# Antibody Fv design against a TfoX N-terminal domain-containing protein

The target was a TfoX N-terminal domain-containing protein from Rhodocyclales.

Target sequence: MTVSREYVDYLLECLAPLGRVVSRRMFGGVGLFLDGLMFAIVLDDLLWLKADDTNRGEFTALDLPPFTYPRQGKLTALSYYRAPDEALDAPHALLPWARSAFAAALRAAASSSSRTARAAGASYPS

Starting Fv, numbered sequentially along each chain: VH: QVQLVQSGAEVKKPGSSVKVSCKASGGGLRTYTISWVRQAPGQGLEYLGWIDMYTLFTKYNEKFKGRVTITADKSTSTAYMELSSLRSEDTAVYYCARLDAGGRGNKDSFYWGQGTMVTVSS VL: DVVMTQSPLSLPVTLGQPASISCRSSQSLVTSLGITFLYWFQQRPGQSPRRLIYKAYIRDSGVPDRFSGSGSGTDFTLKISRVEAEDVGVYYCMQVLADPRTFGQGTKLEIK

Computed backbone of the complex, before any changes:
Amino acid sequence: MTVSREYVDYLLECLAPLGRVVSRRMFGGVGLFLDGLMFAIVLDDLLWLKADDTNRGEFTALDLPPFTYPRQGKLTALSYYRAPDEALDAPHALLPWARSAFAAALRAAASSSSRTARAAGASYPS
Amino acid sequence: QVQLVQSGAEVKKPGSSVKVSCKASGGGLRTYTISWVRQAPGQGLEYLGWIDMYTLFTKYNEKFKGRVTITADKSTSTAYMELSSLRSEDTAVYYCARLDAGGRGNKDSFYWGQGTMVTVSS
Amino acid sequence: DVVMTQSPLSLPVTLGQPASISCRSSQSLVTSLGITFLYWFQQRPGQSPRRLIYKAYIRDSGVPDRFSGSGSGTDFTLKISRVEAEDVGVYYCMQVLADPRTFGQGTKLEIK
Repeated sequence: MTVSREYVDYLLECLAPLGRVVSRRMFGGVGLFLDGLMFAIVLDDLLWLKADDTNRGEFTALDLPPFTYPRQGKLTALSYYRAPDEALDAPHALLPWARSAFAAALRAAASSSSRTARAAGASYPS
Repeated sequence: QVQLVQSGAEVKKPGSSVKVSCKASGGGLRTYTISWVRQAPGQGLEYLGWIDMYTLFTKYNEKFKGRVTITADKSTSTAYMELSSLRSEDTAVYYCARLDAGGRGNKDSFYWGQGTMVTVSS
Repeated sequence: DVVMTQSPLSLPVTLGQPASISCRSSQSLVTSLGITFLYWFQQRPGQSPRRLIYKAYIRDSGVPDRFSGSGSGTDFTLKISRVEAEDVGVYYCMQVLADPRTFGQGTKLEIK
């Protein structure tokens, strides 16, 4: 299933209060960026939000799974979790979740100065 | 309208394995999870893990790592929990539970199976 | 693991009177999203558990309004305003924020 332009446009409209969110085509889907930092992925018309050790519990508490893909015959999980259905009901419901995801992106950027060129070779961000 | 039907009671010897099934019907949702919880006779509830029925991602209680395996067959909407190296303290009722993430206006989102008694004795 | 401590463990109540069950978590269950990740379950004798309350305060569908949840951060209460015969059973709180999810020990409610 491809990514609907209408759905991405809806998400961008909902996220306008967060700031200037831009979308970029990614392998198999669309990345959502704020201030140059990716905080969400749209794939198969599902929204996946960046998480880390600080905010992961918010997703797992609602049984929301991470995005997974096959790598070398094994399922590999990205640190992006499915947004709850209720967050997609309205802009005011989505924004708190998006802020949590962007905060995770900010934390990752603050700690990533030691990340190597090897990580840049992967098609999925972390 | 959602129903979770589990496989029947089992009597097992120590050291063997048991595999309990949980068939979900109704609801028509694209994605949901199946969790596994057990209850020893006269005791409280203990969480084992969960599986997402769309991605097949699993999460286990680390206390059971190496002994519990949760799988699913999407074509039959059936989840499985297998517990290996059984001991007498694994005697319990094993429940599956389905969480449908809250939808727009939908308030019925958490369903339990009927339970499967597993007895481990020599 | 997050420890969930219920009190009392046994709660005999006169029919028609209120009941109150306490649950304490070893860590906060509320996040910056303002969501409190605490469930309450009822298990009648011989039956599977049934969710009563989710997100600490919200009654599940079909749960009578005599059941209510309250509390903050680490301290939570399930209240039954008027106990009825069908309320006999064991009540469990469960935290769903941290892995693994953990339950309280249970509170057995009986009519005396």

All structures and binding effects described here were computed, not measured.

## Light-chain L97F

Predicted binding was weaker with light-chain L97F than with the starting design. Leu97, in CDR-L3, had rested against target Gly57 in a helix. The mutant could not be placed reliably, so its contacts were unknown, but a rigid aromatic ring may have been too bulky so near the helix backbone.

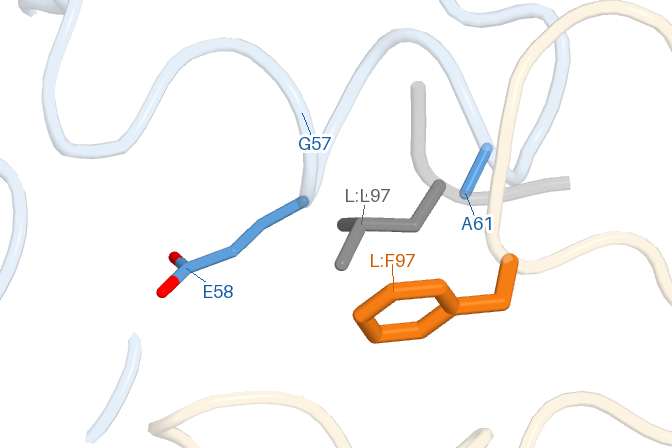
Light-chain L97F is shown with the old side chain gray, the new one orange, and target Gly57, Glu58 and Ala61 blue. In every panel, a dashed line is a polar contact in that particular model; the description keeps to bonds found in a majority of the models.

## Heavy-chain T33K/W50L

The calculation disfavored heavy-chain T33K/W50L relative to the start. Thr33 in CDR-H1 had hydrogen-bonded to target Asp63, while Trp50 in CDR-H2 lay against target Asp63 and Pro65. No dependable complex emerged. Losing either the short polar contact or the broad ring could have outweighed any attraction between lysine and aspartate.

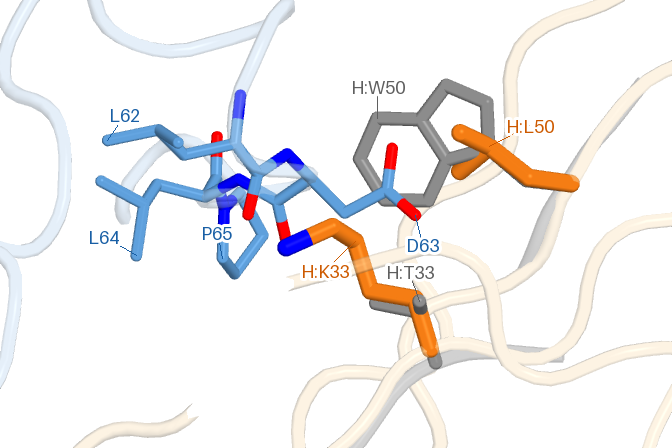
Heavy-chain T33K/W50L is overlaid on the earlier pose beside target Asp63 and Pro65.

## Light-chain R101N

Light-chain R101N was inferior to the start by the score. Arg101 in CDR-L3 had formed a salt bridge with target Asp63 and a hydrogen bond to the backbone of target Thr60. The new arrangement was uncertain, but asparagine lacks the charge for that bridge and probably lacked the reach for the backbone.

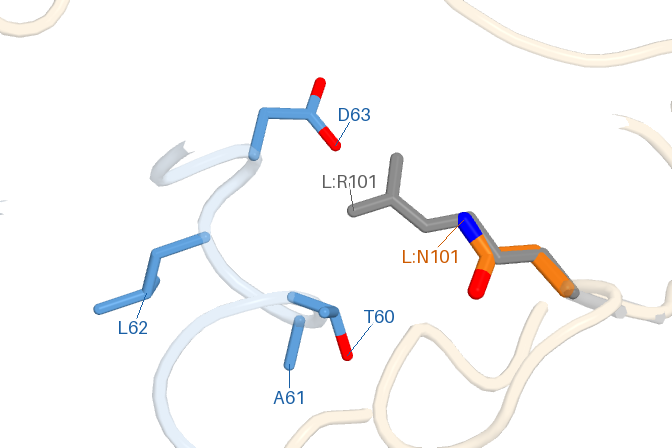
Light-chain R101N is set on the earlier pose near target Thr60 and Asp63.

## Heavy-chain W50N / light-chain R101W

Combining heavy-chain W50N with light-chain R101W was expected to hurt the starting design. The changes removed both the ring covering target Asp63 and Pro65 and the arginine linking target Asp63 and Thr60. With no trustworthy structure, the cost could not be divided between them.

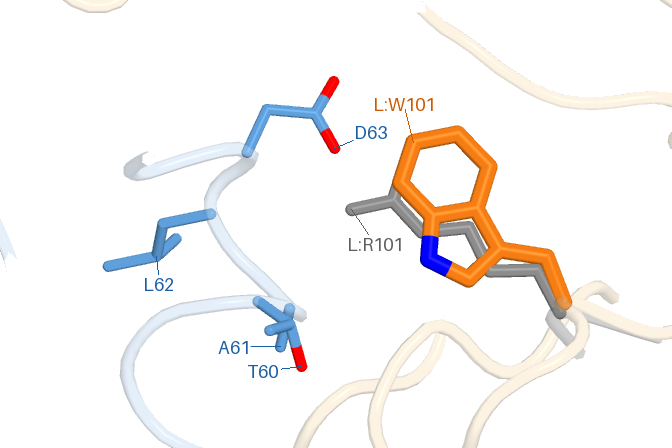
Light-chain R101W is superimposed on the earlier pose beside target Thr60 through Asp63.

## Light-chain D99N

Light-chain D99N weakened predicted binding compared with the start. Asp99 in CDR-L3 had only grazed target Thr60, and the mutant's placement was unresolved. The change removed a charge while preserving size, but that faint contact did not explain the result.

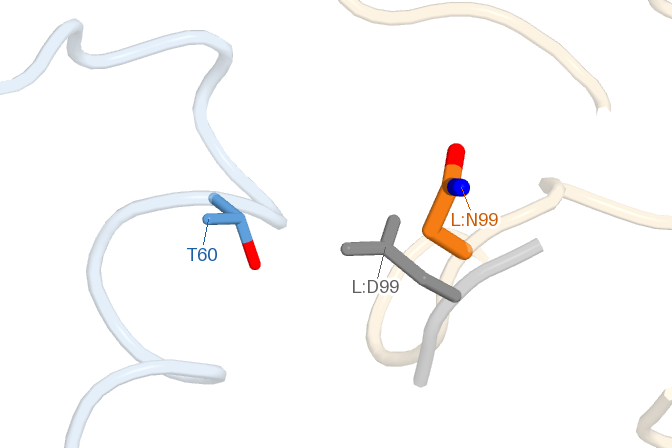
Light-chain D99N appears next to target Thr60.

## Heavy-chain T31D/F57D

Heavy-chain T31D/F57D was disfavored by the calculation, leaving the start as the best design so far. Thr31 in CDR-H1 had touched target Arg82, and Phe57 in CDR-H2 had lain across target Pro65, Pro66 and Thr68. The mutant had no reliable binding geometry. Proline rings pair well with aromatic faces, so a small charged residue at heavy-chain position 57 was a plausible liability, although this pair did not isolate it.

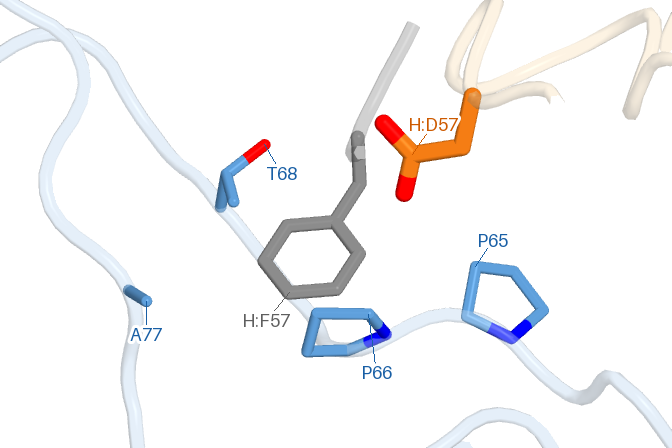
Heavy-chain F57D is drawn with target Pro65, Pro66, Thr68 and Ala77.

## Heavy-chain T55R

Predicted binding was stronger with heavy-chain T55R, which became the best design so far. Thr55 in CDR-H2 had only brushed target Trp48, Pro65, Pro66, Thr68 and Leu75. Arginine formed a salt bridge with target Asp44 and a hydrogen bond to the backbone of target Thr68. Its length and charged tip apparently reached polar partners that threonine could not.

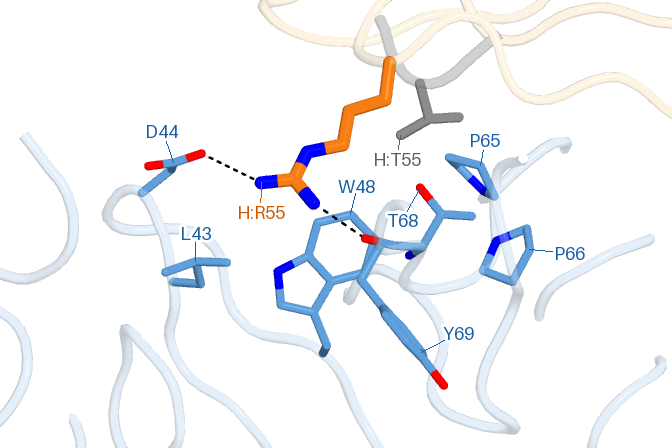
Heavy-chain T55R is shown among target residues including Asp44, Trp48 and Thr68.

## Heavy-chain F57M/R104W

By the score, heavy-chain F57M/R104W was far inferior to the T55R design. There, Phe57 had covered target Pro66, Thr68 and Ala77, while Arg104 in CDR-H3 skimmed target Glu86 and Trp97. New contacts could not be assigned with confidence. Losing the flat ring, or trading a positive charge for bulk near an acidic surface, could each have contributed.

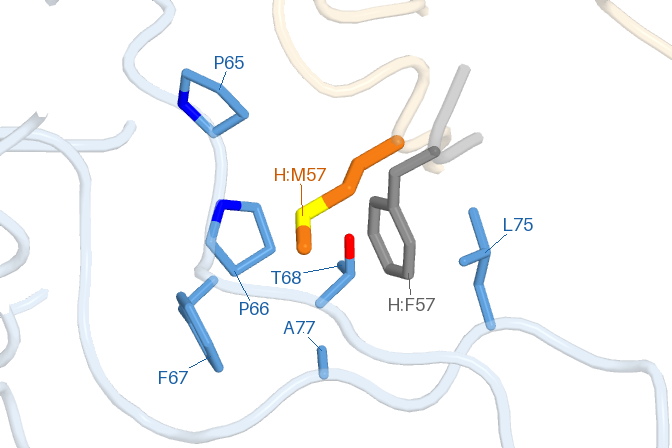
Heavy-chain F57M is laid onto the earlier pose near target Pro66, Thr68 and Ala77.

## Heavy-chain T33Y

Heavy-chain T33Y was expected to hurt the T55R design greatly. Thr33 had sat against target Asp63, and the tyrosine mutant gave no convincing complex. Together with the earlier lysine-containing pair, this suggested little room for a large side chain here.

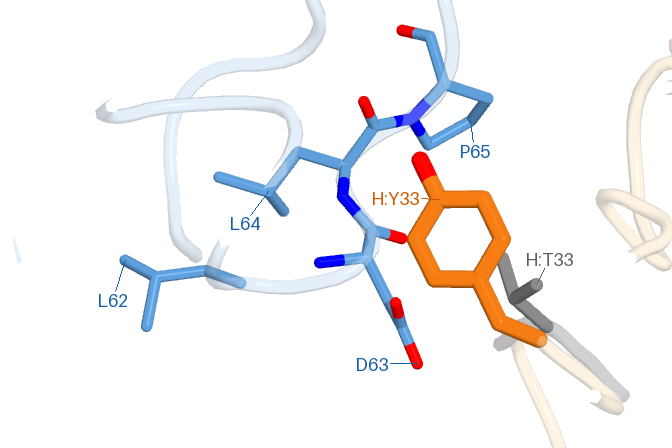
Heavy-chain T33Y is placed on the earlier pose beside target Leu62 through Pro65.

## Heavy-chain A101I / light-chain V96T

The calculation favored heavy-chain A101I with light-chain V96T, and both were carried forward alongside heavy-chain T55R. In CDR-H3, Ala101 had contacted target Leu62, whereas isoleucine also reached target Asp63. In CDR-L3, threonine kept the contact of Val96 with target Ala61 and added a hydrogen bond to its backbone, supplying a hydroxyl within nearly the same shape.

Elsewhere, heavy-chain Arg30 gained a backbone hydrogen bond to target Arg82, heavy-chain Arg104 formed a salt bridge with target Asp89, and heavy-chain Leu99 lost contact with target Asp63. Fuller packing and added polar bonds may both have helped, but neither change was tested alone.

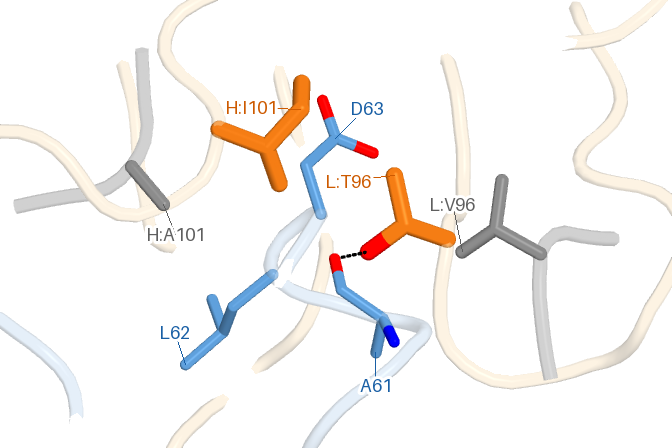
Heavy-chain A101I and light-chain V96T appear with target Ala61, Leu62 and Asp63.

## Heavy-chain F57R / light-chain I35N

With heavy-chain F57R and light-chain I35N, predicted binding was much weaker than for the best design so far. Phe57 had spanned target Pro65, Pro66 and Thr68, and Ile35 in CDR-L1 had leaned on target Trp97. The mutant's geometry remained uncertain. Both changes put polar groups where hydrophobic side chains had met target rings, a likely source of the penalty.

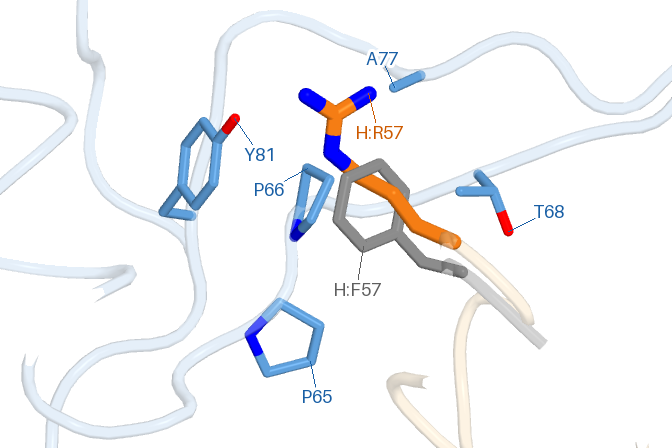
Heavy-chain F57R is overlaid on the earlier pose near target Pro65, Pro66 and Thr68.

## Heavy-chain Y54R

Heavy-chain Y54R was strongly disfavored by the calculation against the best design so far. Tyr54 in CDR-H2 had hydrogen-bonded to target Asp44 and nestled against it and target Leu46, but arginine scarcely reached either. Heavy-chain Arg30 also lost its hydrogen bonds with target Asp44 and Arg82, although heavy-chain Leu99 regained target Asp63. A complementary charge was apparently no substitute for the fit of a ring and hydroxyl.

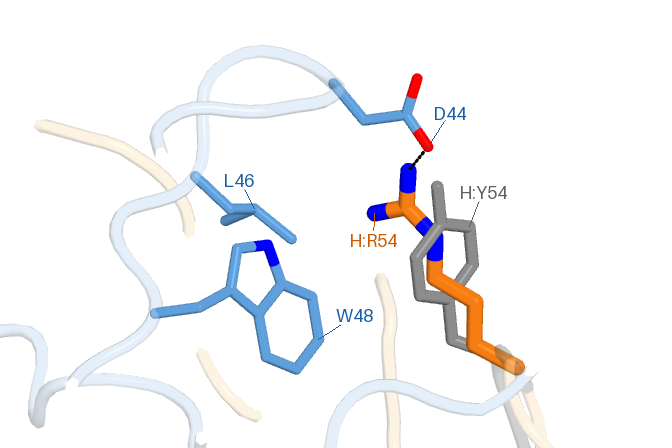
Heavy-chain Y54R is drawn beside target Asp44, Leu46 and Trp48.

## Heavy-chain T33K / light-chain L97W

Heavy-chain T33K plus light-chain L97W was far inferior by the score to the best design so far. Thr33 had contacted target Asp63, while Leu97 only lightly met target Gly57 and Ala61. No reliable placement was found. Every mutant that enlarged either position had fared worse, consistent with crowding, though the two effects could not be separated here.

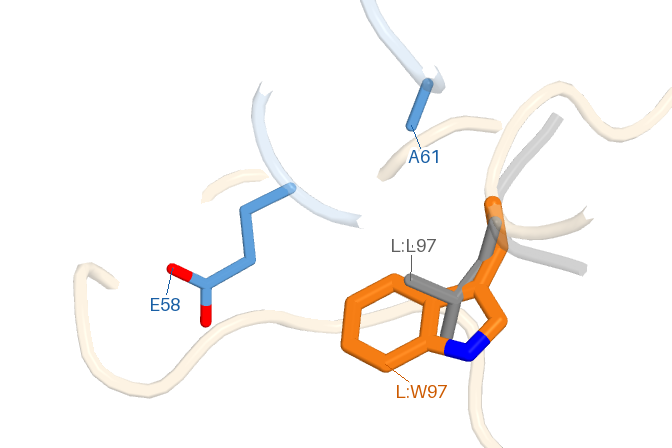
Light-chain L97W is set on the earlier pose near target Glu58 and Ala61.

## Heavy-chain T31D

On its own, heavy-chain T31D was expected to help greatly, and it joined the best design so far. Both threonine and aspartate made only glancing contact with target Arg82. Heavy-chain Ile101 now also reached that arginine, and heavy-chain Leu99 returned to target Asp63.

The direct contact did not explain so large a gain, although longer-range attraction to the arginine or a settling of CDR-H3 may have contributed. The result pointed to F57D as the liability in the earlier heavy-chain T31D/F57D pair, with the caveat that the surrounding design had since changed.

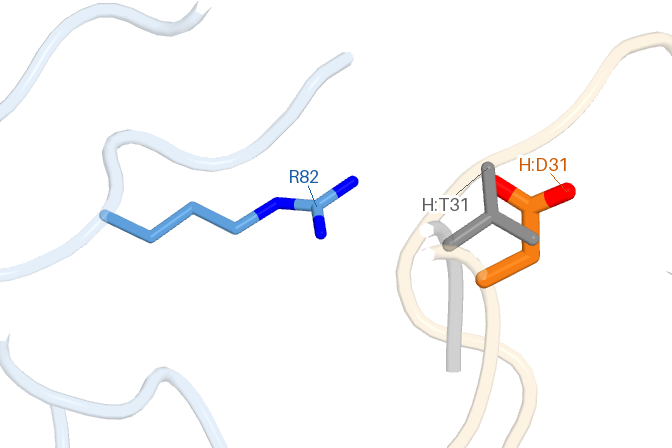
Heavy-chain T31D is shown next to target Arg82.

## Light-chain S32K

Light-chain S32K left predicted binding about level with the T31D design and was not kept. Serine and lysine alike hardly engaged target Glu58 from this CDR-L1 position, and no salt bridge formed. An added contact between heavy-chain Arg55 and target Trp48 brought no evident benefit.

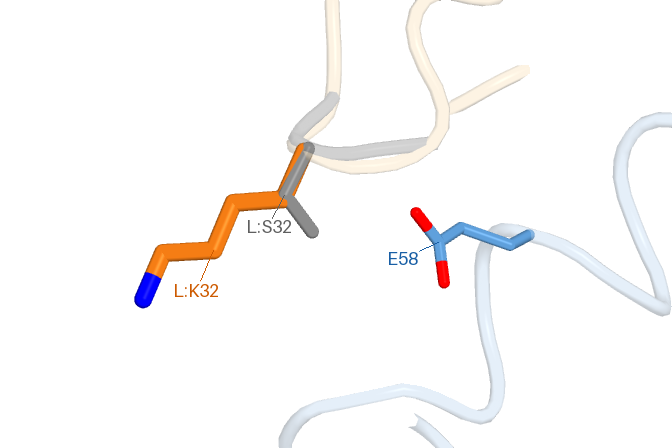
Light-chain S32K appears beside target Glu58.

## Light-chain R101A

The calculation disfavored light-chain R101A relative to the best design so far. Alanine made no stable target contact, giving up the salt bridge to target Asp63 and the hydrogen bond to the backbone of target Thr60. Light-chain Thr31 also lost its hydrogen bond to target Glu58, and light-chain Ile35 parted from target Trp97. New contacts from heavy-chain Arg55 and Phe57 to target Trp48 and Ala77, respectively, did not compensate. Arg101 may therefore have helped seat the light chain as a whole.

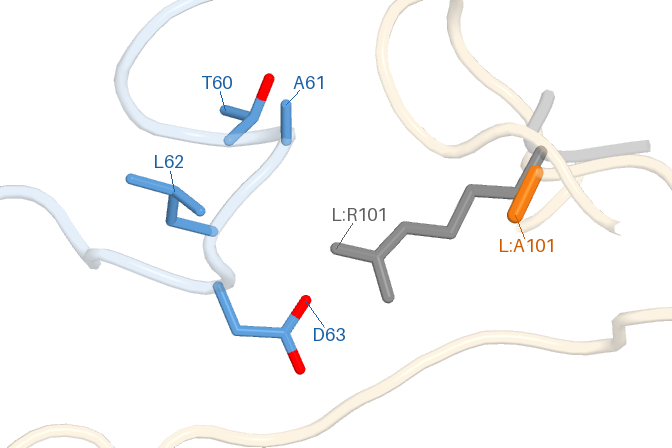
Light-chain R101A is drawn with target Thr60 through Asp63.

## Heavy-chain F57Y

By the score, heavy-chain F57Y was roughly equal to the best design so far, which stayed unchanged. Tyrosine covered target Pro65, Pro66 and Thr68 just as phenylalanine had. The shared ring seemed to be what mattered, with the hydroxyl tolerated.

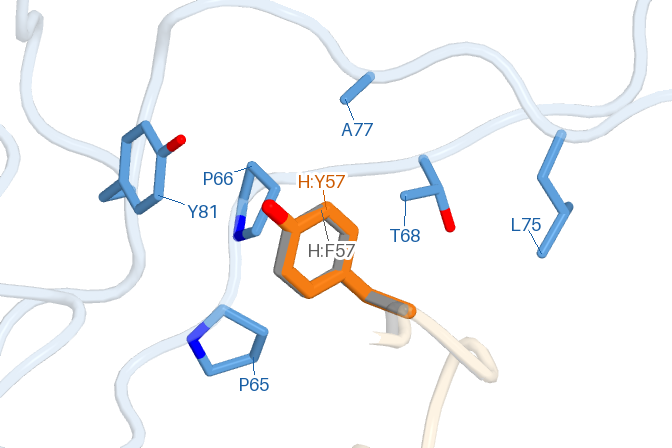
Heavy-chain F57Y is shown with target Pro65, Pro66 and Thr68.

## Heavy-chain T31D/T55R/A101I / light-chain V96T

The best design overall combined heavy-chain T31D/T55R/A101I with light-chain V96T. Its predicted binding was far stronger than that of the start, and its interface was modelled with confidence.

Final sequence: VH: QVQLVQSGAEVKKPGSSVKVSCKASGGGLRDYTISWVRQAPGQGLEYLGWIDMYRLFTKYNEKFKGRVTITADKSTSTAYMELSSLRSEDTAVYYCARLDIGGRGNKDSFYWGQGTMVTVSS VL: DVVMTQSPLSLPVTLGQPASISCRSSQSLVTSLGITFLYWFQQRPGQSPRRLIYKAYIRDSGVPDRFSGSGSGTDFTLKISRVEAEDVGVYYCMQTLADPRTFGQGTKLEIK

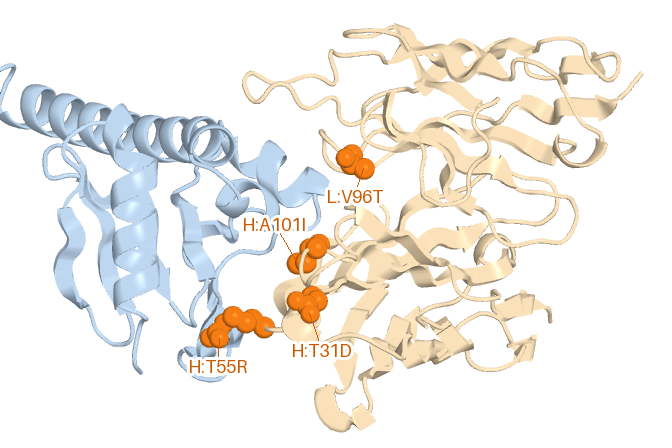
The whole final complex shows the target in pale blue, the binder in pale orange and the changed side chains as orange spheres.

## What the predictions favored for this target

The modelled interface centred on target Thr60 through Thr68. Around target Asp63, the predictions favored a long cation at light-chain 101, a small polar residue at heavy-chain 33 and, on evidence from paired changes only, tryptophan at heavy-chain 50. A larger aliphatic side chain at heavy-chain 101 and a small hydrogen-bond donor at light-chain 96 were favored together. Target Pro65 and Pro66 suited either phenylalanine or tyrosine at heavy-chain 57.

Near target Asp44, the preference was for tyrosine at heavy-chain 54 and arginine at heavy-chain 55, while aspartate was favored at heavy-chain 31 near target Arg82. Light-chain Leu33, Ile35 and Phe37 provided hydrophobic cover for the target helices, though none was tested alone.

The predictions argued against enlarging heavy-chain 33 or light-chain 97, replacing light-chain Arg101 or neutralizing light-chain Asp99, and probably against removing the ring at heavy-chain 57. Added positive charge near a target acid was favored only where the model showed it forming a salt bridge.